The site on the bacterial ribonuclease VapC posed a problem of mixed chemistry. Much of it was loop, where exposed backbone groups and nonpolar proline, valine and isoleucine side chains lay among glutamates and arginines. A binder had to cover the nonpolar surface while leaving the polar groups with partners or access to water.

Target sequence: MEVSGVCVDTSAYSHLKRGRDTLRLRLEEADSVYVPATVLGELFAGFEQGARRDENALELREFLLQPAVTVVSADENVAERYGKVVQQLRAQGTPIPTNDIWVSAAALETGSRLLSYDSHFEHVPGLIVESP

Starting minibinder, 85 residues: MSEAIRRYLRRLGVEVEENKATLEVGGQRKTIEAKPGEEKEITADDKRKRKRYVVKLKKEPNPNRVVIEIFKNGKRIVKVLVLLQ

Co-folded model of the target and the binder:
Amino acid sequence: MEVSGVCVDTSAYSHLKRGRDTLRLRLEEADSVYVPATVLGELFAGFEQGARRDENALELREFLLQPAVTVVSADENVAERYGKVVQQLRAQGTPIPTNDIWVSAAALETGSRLLSYDSHFEHVPGLIVESP
Amino acid sequence: MSEAIRRYLRRLGVEVEENKATLEVGGQRKTIEAKPGEEKEITADDKRKRKRYVVKLKKEPNPNRVVIEIFKNGKRIVKVLVLLQ
């Protein structure tokens, strides 16, 4: 039985809201959709910059209410994974932004595939990155 | 390579064992082997769905790893780095 799902980052959510059909269809196929808390922080911060803050926040909350969607907290297990990813990236000489490391750790800890269009994630060993 | 990654790749018609990759799509089955430092690729077409798949396999000696990239119709849709023991 397959236990894996998909994890979305900020770029994936943005493309979904812009109407990217290949991404929407991919999300509909997944049994579980994981949203790291760090991604929520980035999205809410971005909403503060525009004139449509309340509308955007409502849309995100509606997305999070979908039965397949789960917010992934940065708990002790994810934090331990974060440390391992930091060391792997350091050994490779390929640093990425801290928020991306948290997203990677969430995807790895949940055993999910990361849906993203950000090339930084391509450096993370063991992480399957899909760009539908 | 974890079993989860192996199962995921199989659903795409891709099987990877260390430095060998097999692509099975549209009744075609092709296998490549990449020696350390090499990058090899396979192309196979699914004519019924009008899709071309390319699998690139790179075997790196330091660090000891395999990089797998999958393309559909010229666009990379998957990349994964697998550390080898």

All structures and binding effects described here came from computation, and none was measured. A script chose the changes, and each mutant was built on and compared with the incumbent, the best design up to that point. Changes always refer to the binder, and target residues are identified as such.

The starting binder ran its seventh strand along the target, with residues 77, 79 and 81 forming backbone hydrogen bonds to target Ser131, Val129 and Gly126, respectively. Its first helix lay over target Arg113 and Ile128.

## Mutant 1: positions 8 and 65

The changes p.Tyr8Asp + p.Arg65Gln yielded a binder predicted to grip the target less firmly than the incumbent. Tyr8, in the first helix, had rested against target Arg113, Ile128 and Glu130 and hydrogen-bonded to Glu130. Arg65, in the sixth strand, had hydrogen-bonded to target Gln92. The mutant could not be placed reliably. Aspartate would remove the ring and bring negative charge near Glu130, although either change could have been responsible.

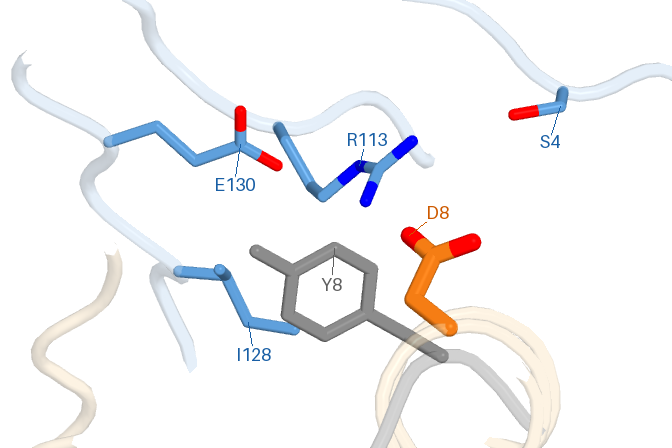
The p.Tyr8Asp change near target Arg113, Ile128 and Glu130, with the old side chain gray, the new one orange and target residues blue. Here and below, any dashes link polar atoms that lie close in one sampled model; the text counts only contacts that most of the models share.

## Mutant 2: position 81

The p.Leu81Ile mutant's predicted affinity was seemingly lower than the incumbent's. Leu81 had nestled against target His123 and Pro125 while its backbone bonded to Gly126. With isoleucine, no dependable binding arrangement emerged. Both residues are nonpolar, so branching closer to the backbone may have mattered in this background.

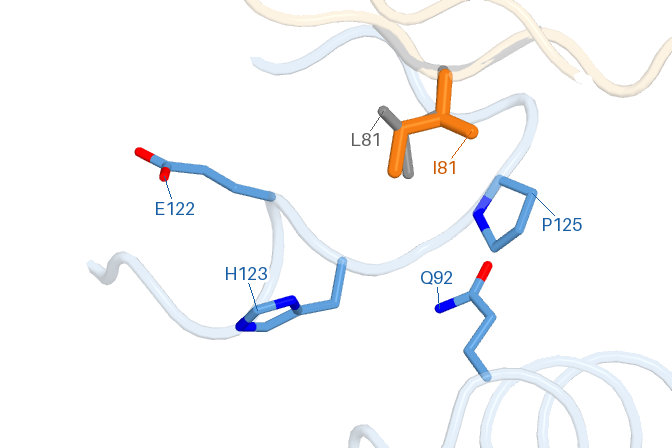
The p.Leu81Ile change near target His123 and Pro125.

## Mutant 3: positions 78 and 81

With p.Val78Arg + p.Leu81Arg, the binder was computed to underperform the incumbent. Val78, in the seventh strand, had only grazed target Ile128, Val129 and Glu130, while Leu81 had covered target His123 and Pro125. The mutant's position was uncertain. Long, charged side chains probably suited these nonpolar positions poorly, but their effects were not separated.

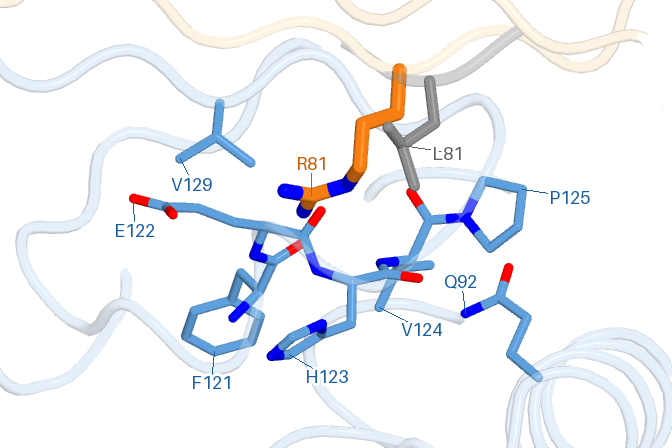
The p.Leu81Arg change, laid onto the earlier design's pose, near target Glu122, His123 and Pro125.

## Mutant 4: positions 11, 77 and 83

The changes p.Arg11Gln + p.Ile77Val + p.Leu83Phe gave a weaker predicted grip than the incumbent's. Helix residue Arg11 had sat near the similarly charged target Arg113, Ile77 had bonded through its backbone to target Ser131, and Leu83 had leaned on target Pro125. No reliable complex resulted. Any relief of repulsion at position 11 was apparently insufficient, and the loss could not be assigned to one change.

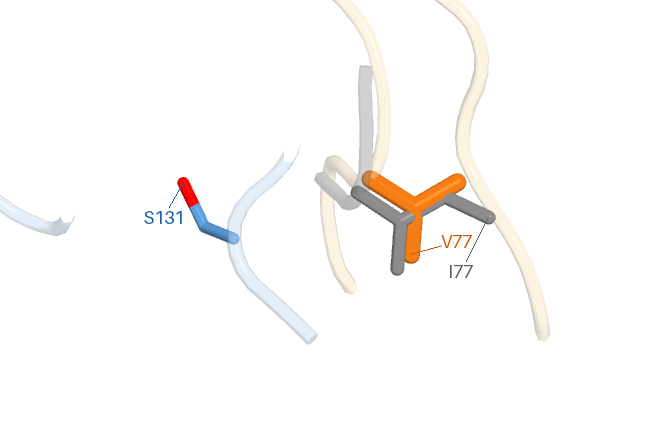
The p.Ile77Val change beside target Ser131.

## Mutant 5: position 76

The predicted affinity of the p.Arg76Ser mutant was much higher than the incumbent's. Arg76, in the seventh strand, had lain against target Glu122 and formed a salt bridge with it, whereas Ser76 merely brushed target Ser131. These contacts did not explain the gain, though they suggested that the bridge was dispensable. Exposed salt bridges often contribute little because water competes for both charges. This mutant became the incumbent.

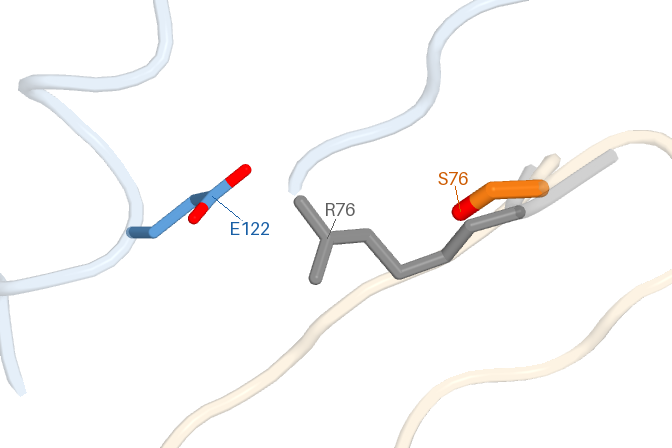
The p.Arg76Ser change near target Glu122.

## Mutant 6: positions 63, 75 and 77

With p.Pro63Thr + p.Lys75Glu + p.Ile77Val, the binder performed about like the incumbent in the predictions. Lys75 had been close to positively charged target Arg20 and had hydrogen-bonded to the backbone of target Pro132. Glu75 exchanged these for a salt bridge with Arg20. Val77 kept the backbone bond to target Ser131, and loop position 63 made no lasting contact either way. Better charge pairing thus came with no net gain, and the changes were dropped.

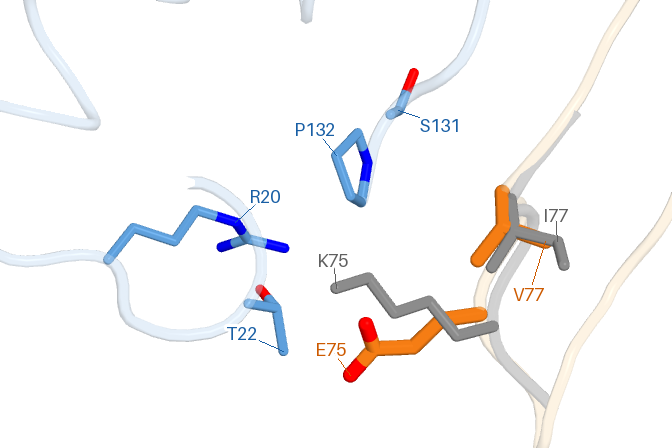
The p.Lys75Glu + p.Ile77Val changes near target Arg20, Ser131 and Pro132.

## Mutant 7: position 5

The change p.Ile5Val yielded a binder expected to hold the target less firmly than the incumbent. Ile5, in the first helix, had covered target Gly126 and Ile128, but the shorter valine reached only Ile128. The lost coverage may have mattered in this particular background.

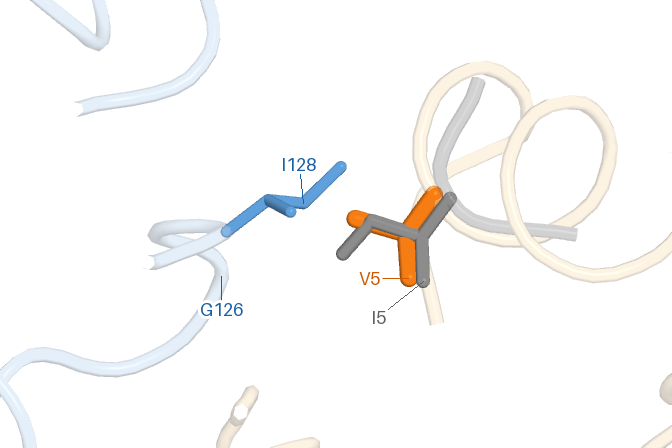
The p.Ile5Val change beside target Gly126 and Ile128.

## Mutant 8: positions 11 and 65

Predicted affinity was far lower for p.Arg11Ser + p.Arg65Trp than for the incumbent. In the incumbent, Arg11 lay against target Glu2 in a salt bridge, and Arg65 touched target Gln92 lightly. The mutant had no well-defined placement. Serine could not replace the bridge, and tryptophan put a rigid ring system where a flexible chain had been; either could have contributed.

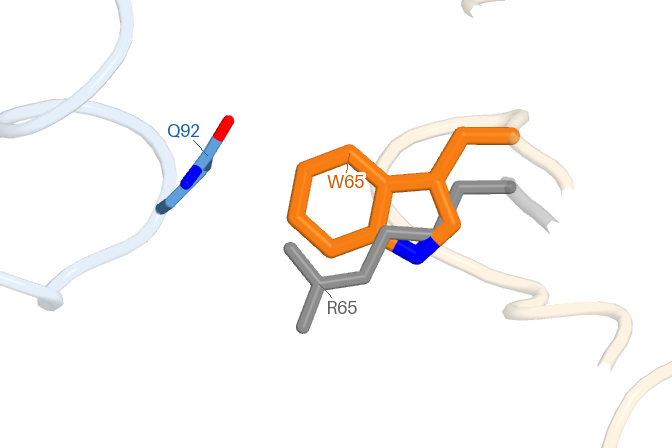
The p.Arg65Trp change near target Gln92.

## Mutant 9: positions 8, 11 and 63

With p.Tyr8Met + p.Arg11Asn + p.Pro63Tyr, the binder was predicted to fall far short of the incumbent, and its binding mode was unresolved. Methionine lacked the ring and hydroxyl that Tyr8 had presented to target Arg113, Ile128 and Glu130, and asparagine lacked the charge that had paired with target Glu2. Pro63 had made no persistent contact. The three effects could not be separated here.

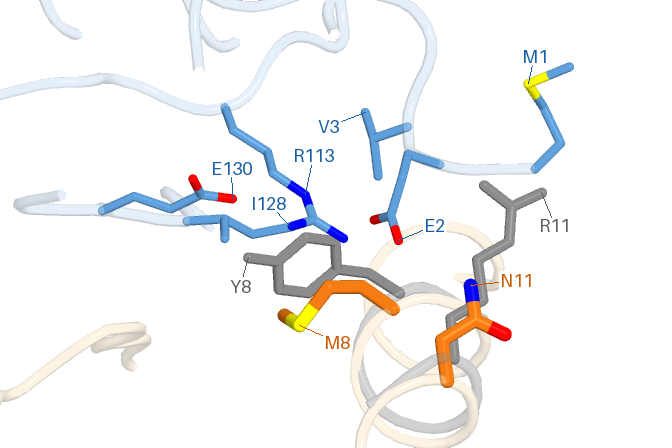
The p.Tyr8Met + p.Arg11Asn changes near target Glu2, Arg113, Ile128 and Glu130.

## Mutant 10: position 63

On its own, p.Pro63Tyr produced a far weaker modelled grip than the incumbent's, with no trustworthy placement. Because Pro63 had no regular partner on the target, lost contacts did not explain this. The change could also have sufficed to impair mutant 9, which weakened any case against that mutant's helix changes.

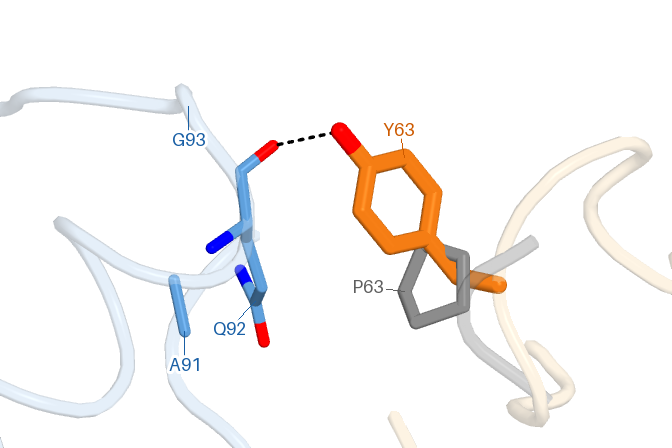
The p.Pro63Tyr change near target Ala91, Gln92 and Gly93.

## Mutant 11: positions 4, 5 and 65

The computed affinity of p.Ala4Tyr + p.Ile5Asp + p.Arg65Tyr was far below the incumbent's. Ala4 had made no consistent contact, Ile5 had covered target Gly126 and Ile128, and Arg65 had skimmed target Gln92. The complex could not be modelled with confidence. Placing a carboxylate against Ile128 was plausibly costly, but either new tyrosine might also have interfered.

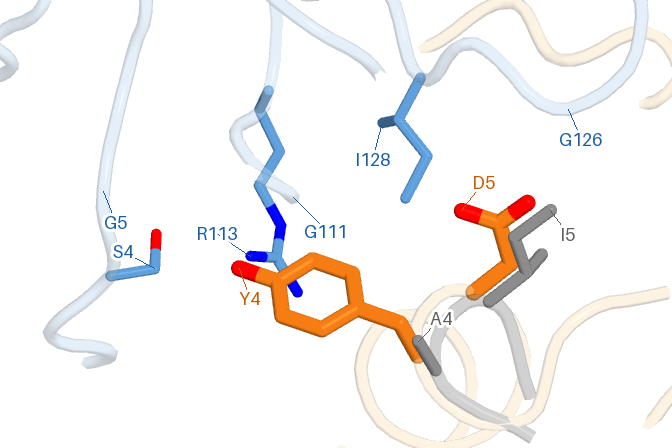
The p.Ala4Tyr + p.Ile5Asp changes, laid onto the earlier design's pose, near target Arg113, Gly126 and Ile128.

## Mutant 12: position 78

With p.Val78Ser, the binder was predicted to underperform the incumbent by a wide margin and found no dependable position. Val78 had made only glancing contact with target Ile128, Val129 and Glu130. Valine favors strand geometry more than serine does, so it may have served mainly to support the binding strand.

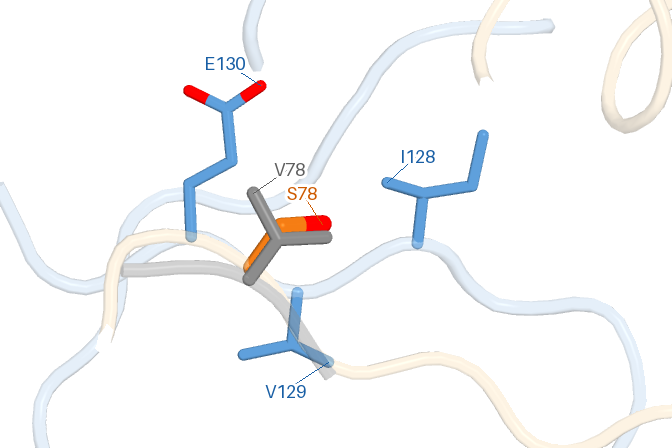
The p.Val78Ser change beside target Ile128, Val129 and Glu130.

## Mutant 13: positions 63 and 79

The changes p.Pro63Tyr + p.Lys79Phe yielded a binder predicted to grip more firmly than the incumbent. Phe79 gave up the lysine's salt bridge with target Glu122 but still lay against that residue and kept the backbone bond to target Val129. Tyr63 lightly touched target Ala91. Elsewhere, Arg11 lost its bridge to target Glu2, Leu81 lost contact with target His123, and binder Glu69 came near the like charge of Glu122.

This mutant differed from mutant 10 only at position 79, so phenylalanine made the difference in the presence of Tyr63, perhaps by offering a broad, rigid surface to the methylene groups of Glu122. It was not tested alone. Both changes were carried forward.

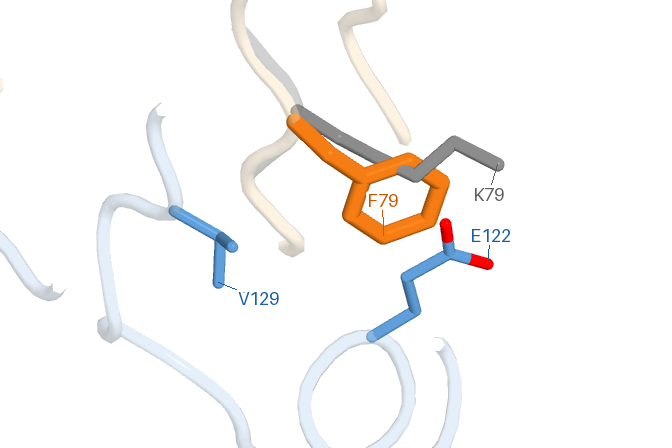
The p.Lys79Phe change beside target Glu122 and Val129.

## Mutant 14: positions 5, 61 and 81

The p.Ile5Thr + p.Pro61Glu + p.Leu81Ile mutant had higher predicted affinity than the incumbent. Ile81 added contact with target His123 while keeping the Pro125 contact and the backbone bond to Gly126. Thr5 lost target Gly126 and only grazed Ile128, and loop position 61 had no stable partner before or after. No single change could be credited. Since Ile81 and a shorter residue 5 had each fared worse earlier, their effects probably depended on the surrounding sequence. All three changes entered the incumbent.

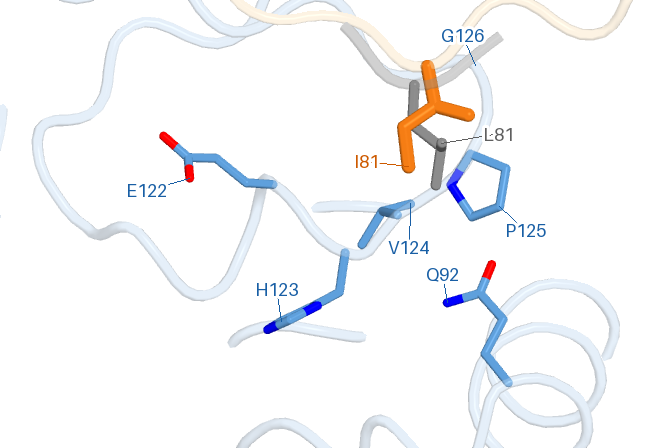
The p.Leu81Ile change beside target His123, Pro125 and Gly126.

## Mutant 15: position 76

With p.Ser76Arg, the binder was computed to perform about as well as the incumbent. Arginine replaced a faint contact with target Ser131 by the original salt bridge to target Glu122, and binder Glu69 no longer sat close to that glutamate. The large advantage of serine in mutant 5 therefore appeared specific to its background, although the bridge again brought no gain. Ser76 was retained.

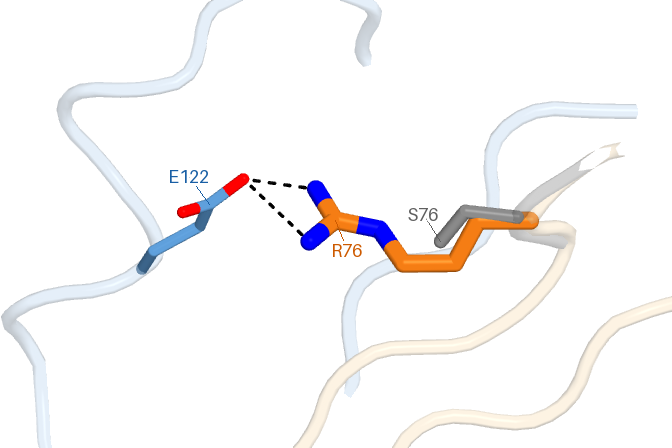
The p.Ser76Arg change near target Glu122.

## Mutant 16: position 65

The change p.Arg65Trp gave a far looser predicted grip than the incumbent's. Arg65 had hydrogen-bonded to target Gln92 in this incumbent, whereas the mutant could not be positioned reliably. With the change now isolated, the result suggested that this spot suited a flexible polar chain better than a bulky aromatic one.

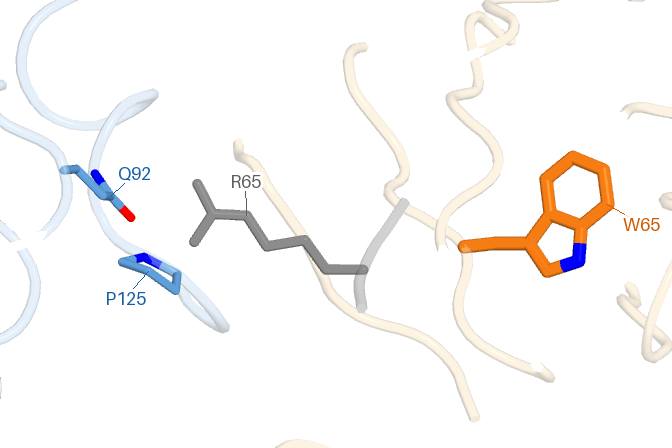
The p.Arg65Trp change, laid onto the earlier design's pose, near target Gln92 and Pro125.

## Mutant 17: positions 7 and 78

Modelled affinity was much lower for p.Arg7Leu + p.Val78Ile than for the incumbent. Helix residue Arg7 had hydrogen-bonded to the backbone of target Met1, while Leu7 made no lasting contact. Ile78 brushed target Ile128, Val129 and Glu130 as valine had. The lost bond was the visible difference, but the extra bulk at position 78 could not be excluded as a cause.

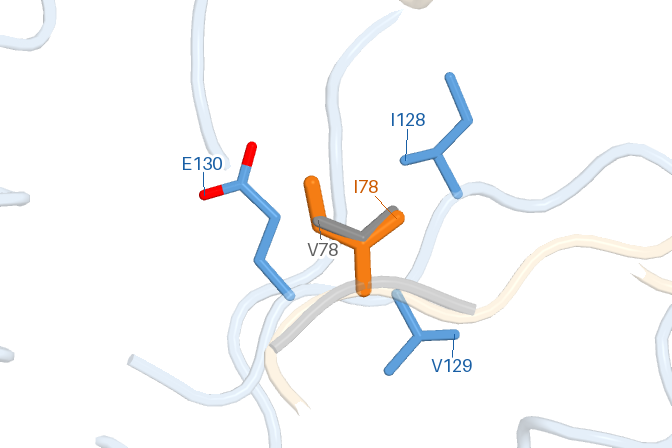
The p.Val78Ile change beside target Ile128, Val129 and Glu130.

## Mutant 18: positions 76 and 85

With p.Ser76Arg + p.Gln85Asn, the binder roughly matched the incumbent in the predictions. Arg76 again traded a light touch on target Ser131 for a bridge to target Glu122. Binder Glu69 no longer approached Glu122, and Ile81 lost contact with target His123. Terminal residue 85 had no regular partner in either form. Neither change was kept.

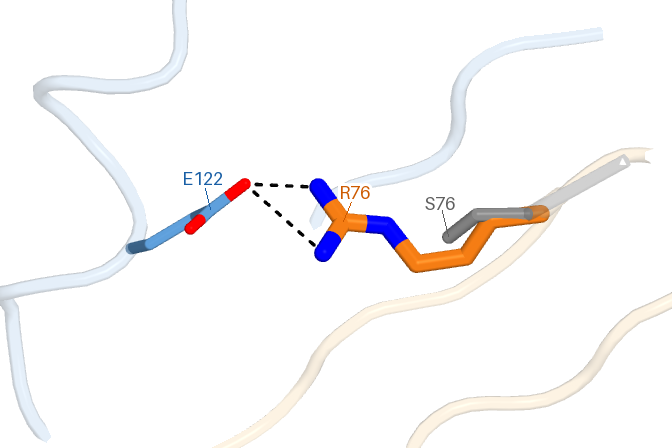
The p.Ser76Arg change near target Glu122.

## Mutant 19: position 4

The change p.Ala4Val yielded a binder expected to grip far less firmly than the incumbent. Ala4 had just touched target Val3, and the mutant had no reliable placement. Valine is bulkier and less favorable in helices, so it may have crowded the contact or disturbed the first helix.

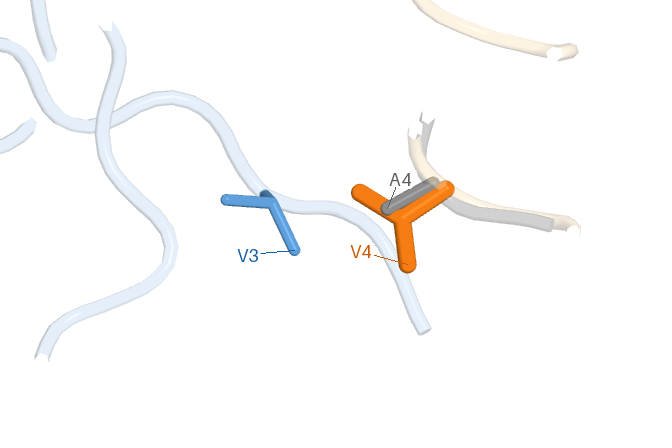
The p.Ala4Val change, laid onto the earlier design's pose, near target Val3.

## The final design and the target's preferences

Mutant 14 was the best design overall, with a confidently modelled interface and far better predicted binding than the start. It carried p.Ile5Thr + p.Pro61Glu + p.Pro63Tyr + p.Arg76Ser + p.Lys79Phe + p.Leu81Ile.

Final sequence: MSEATRRYLRRLGVEVEENKATLEVGGQRKTIEAKPGEEKEITADDKRKRKRYVVKLKKEENYNRVVIEIFKNGKSIVFVIVLLQ

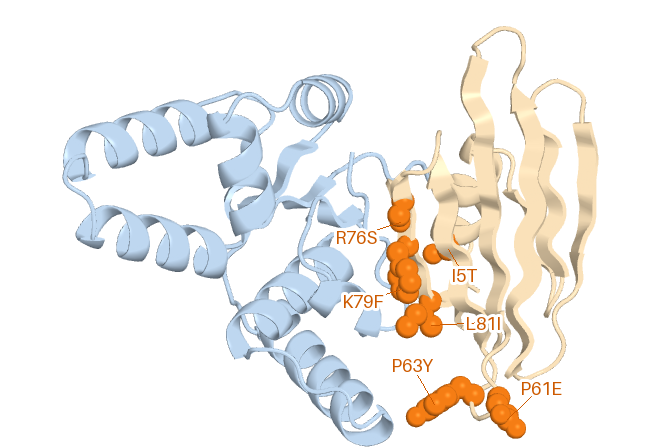
The whole final complex, with the target pale blue, the binder pale orange and side chains that differ from the start shown as orange spheres.

The predictions favored a strand that bonded through the backbones of residues 77, 79 and 81 to target Ser131, Val129 and Gly126. Its side chains were mostly nonpolar: Phe79 against target Glu122, Val80 against target Ile128, and Ile81 and Leu83 against target Pro125, with Ile81 also reaching His123. Valine remained the preferred residue at position 78.

Around the strand, the favored design kept a small Ala4, the Arg7 bond to target Met1, and Tyr8 across target Arg113, Ile128 and Glu130, although positions 7 and 8 were never changed alone. Arg65 hydrogen-bonded to target Gln92, while Tyr63 lay against Gln92 and bonded to the backbone of target Ala91. That tyrosine was favored only together with Phe79.

The predictions argued against added bulk at position 4, tryptophan at 65 and serine at 78 and, less conclusively, against charge at 5, 8, 78 or 81. They gave little reason to pursue salt bridges to target Glu122 or Arg20, favoring backbone pairing and well-fitted side chains even where like charges remained close.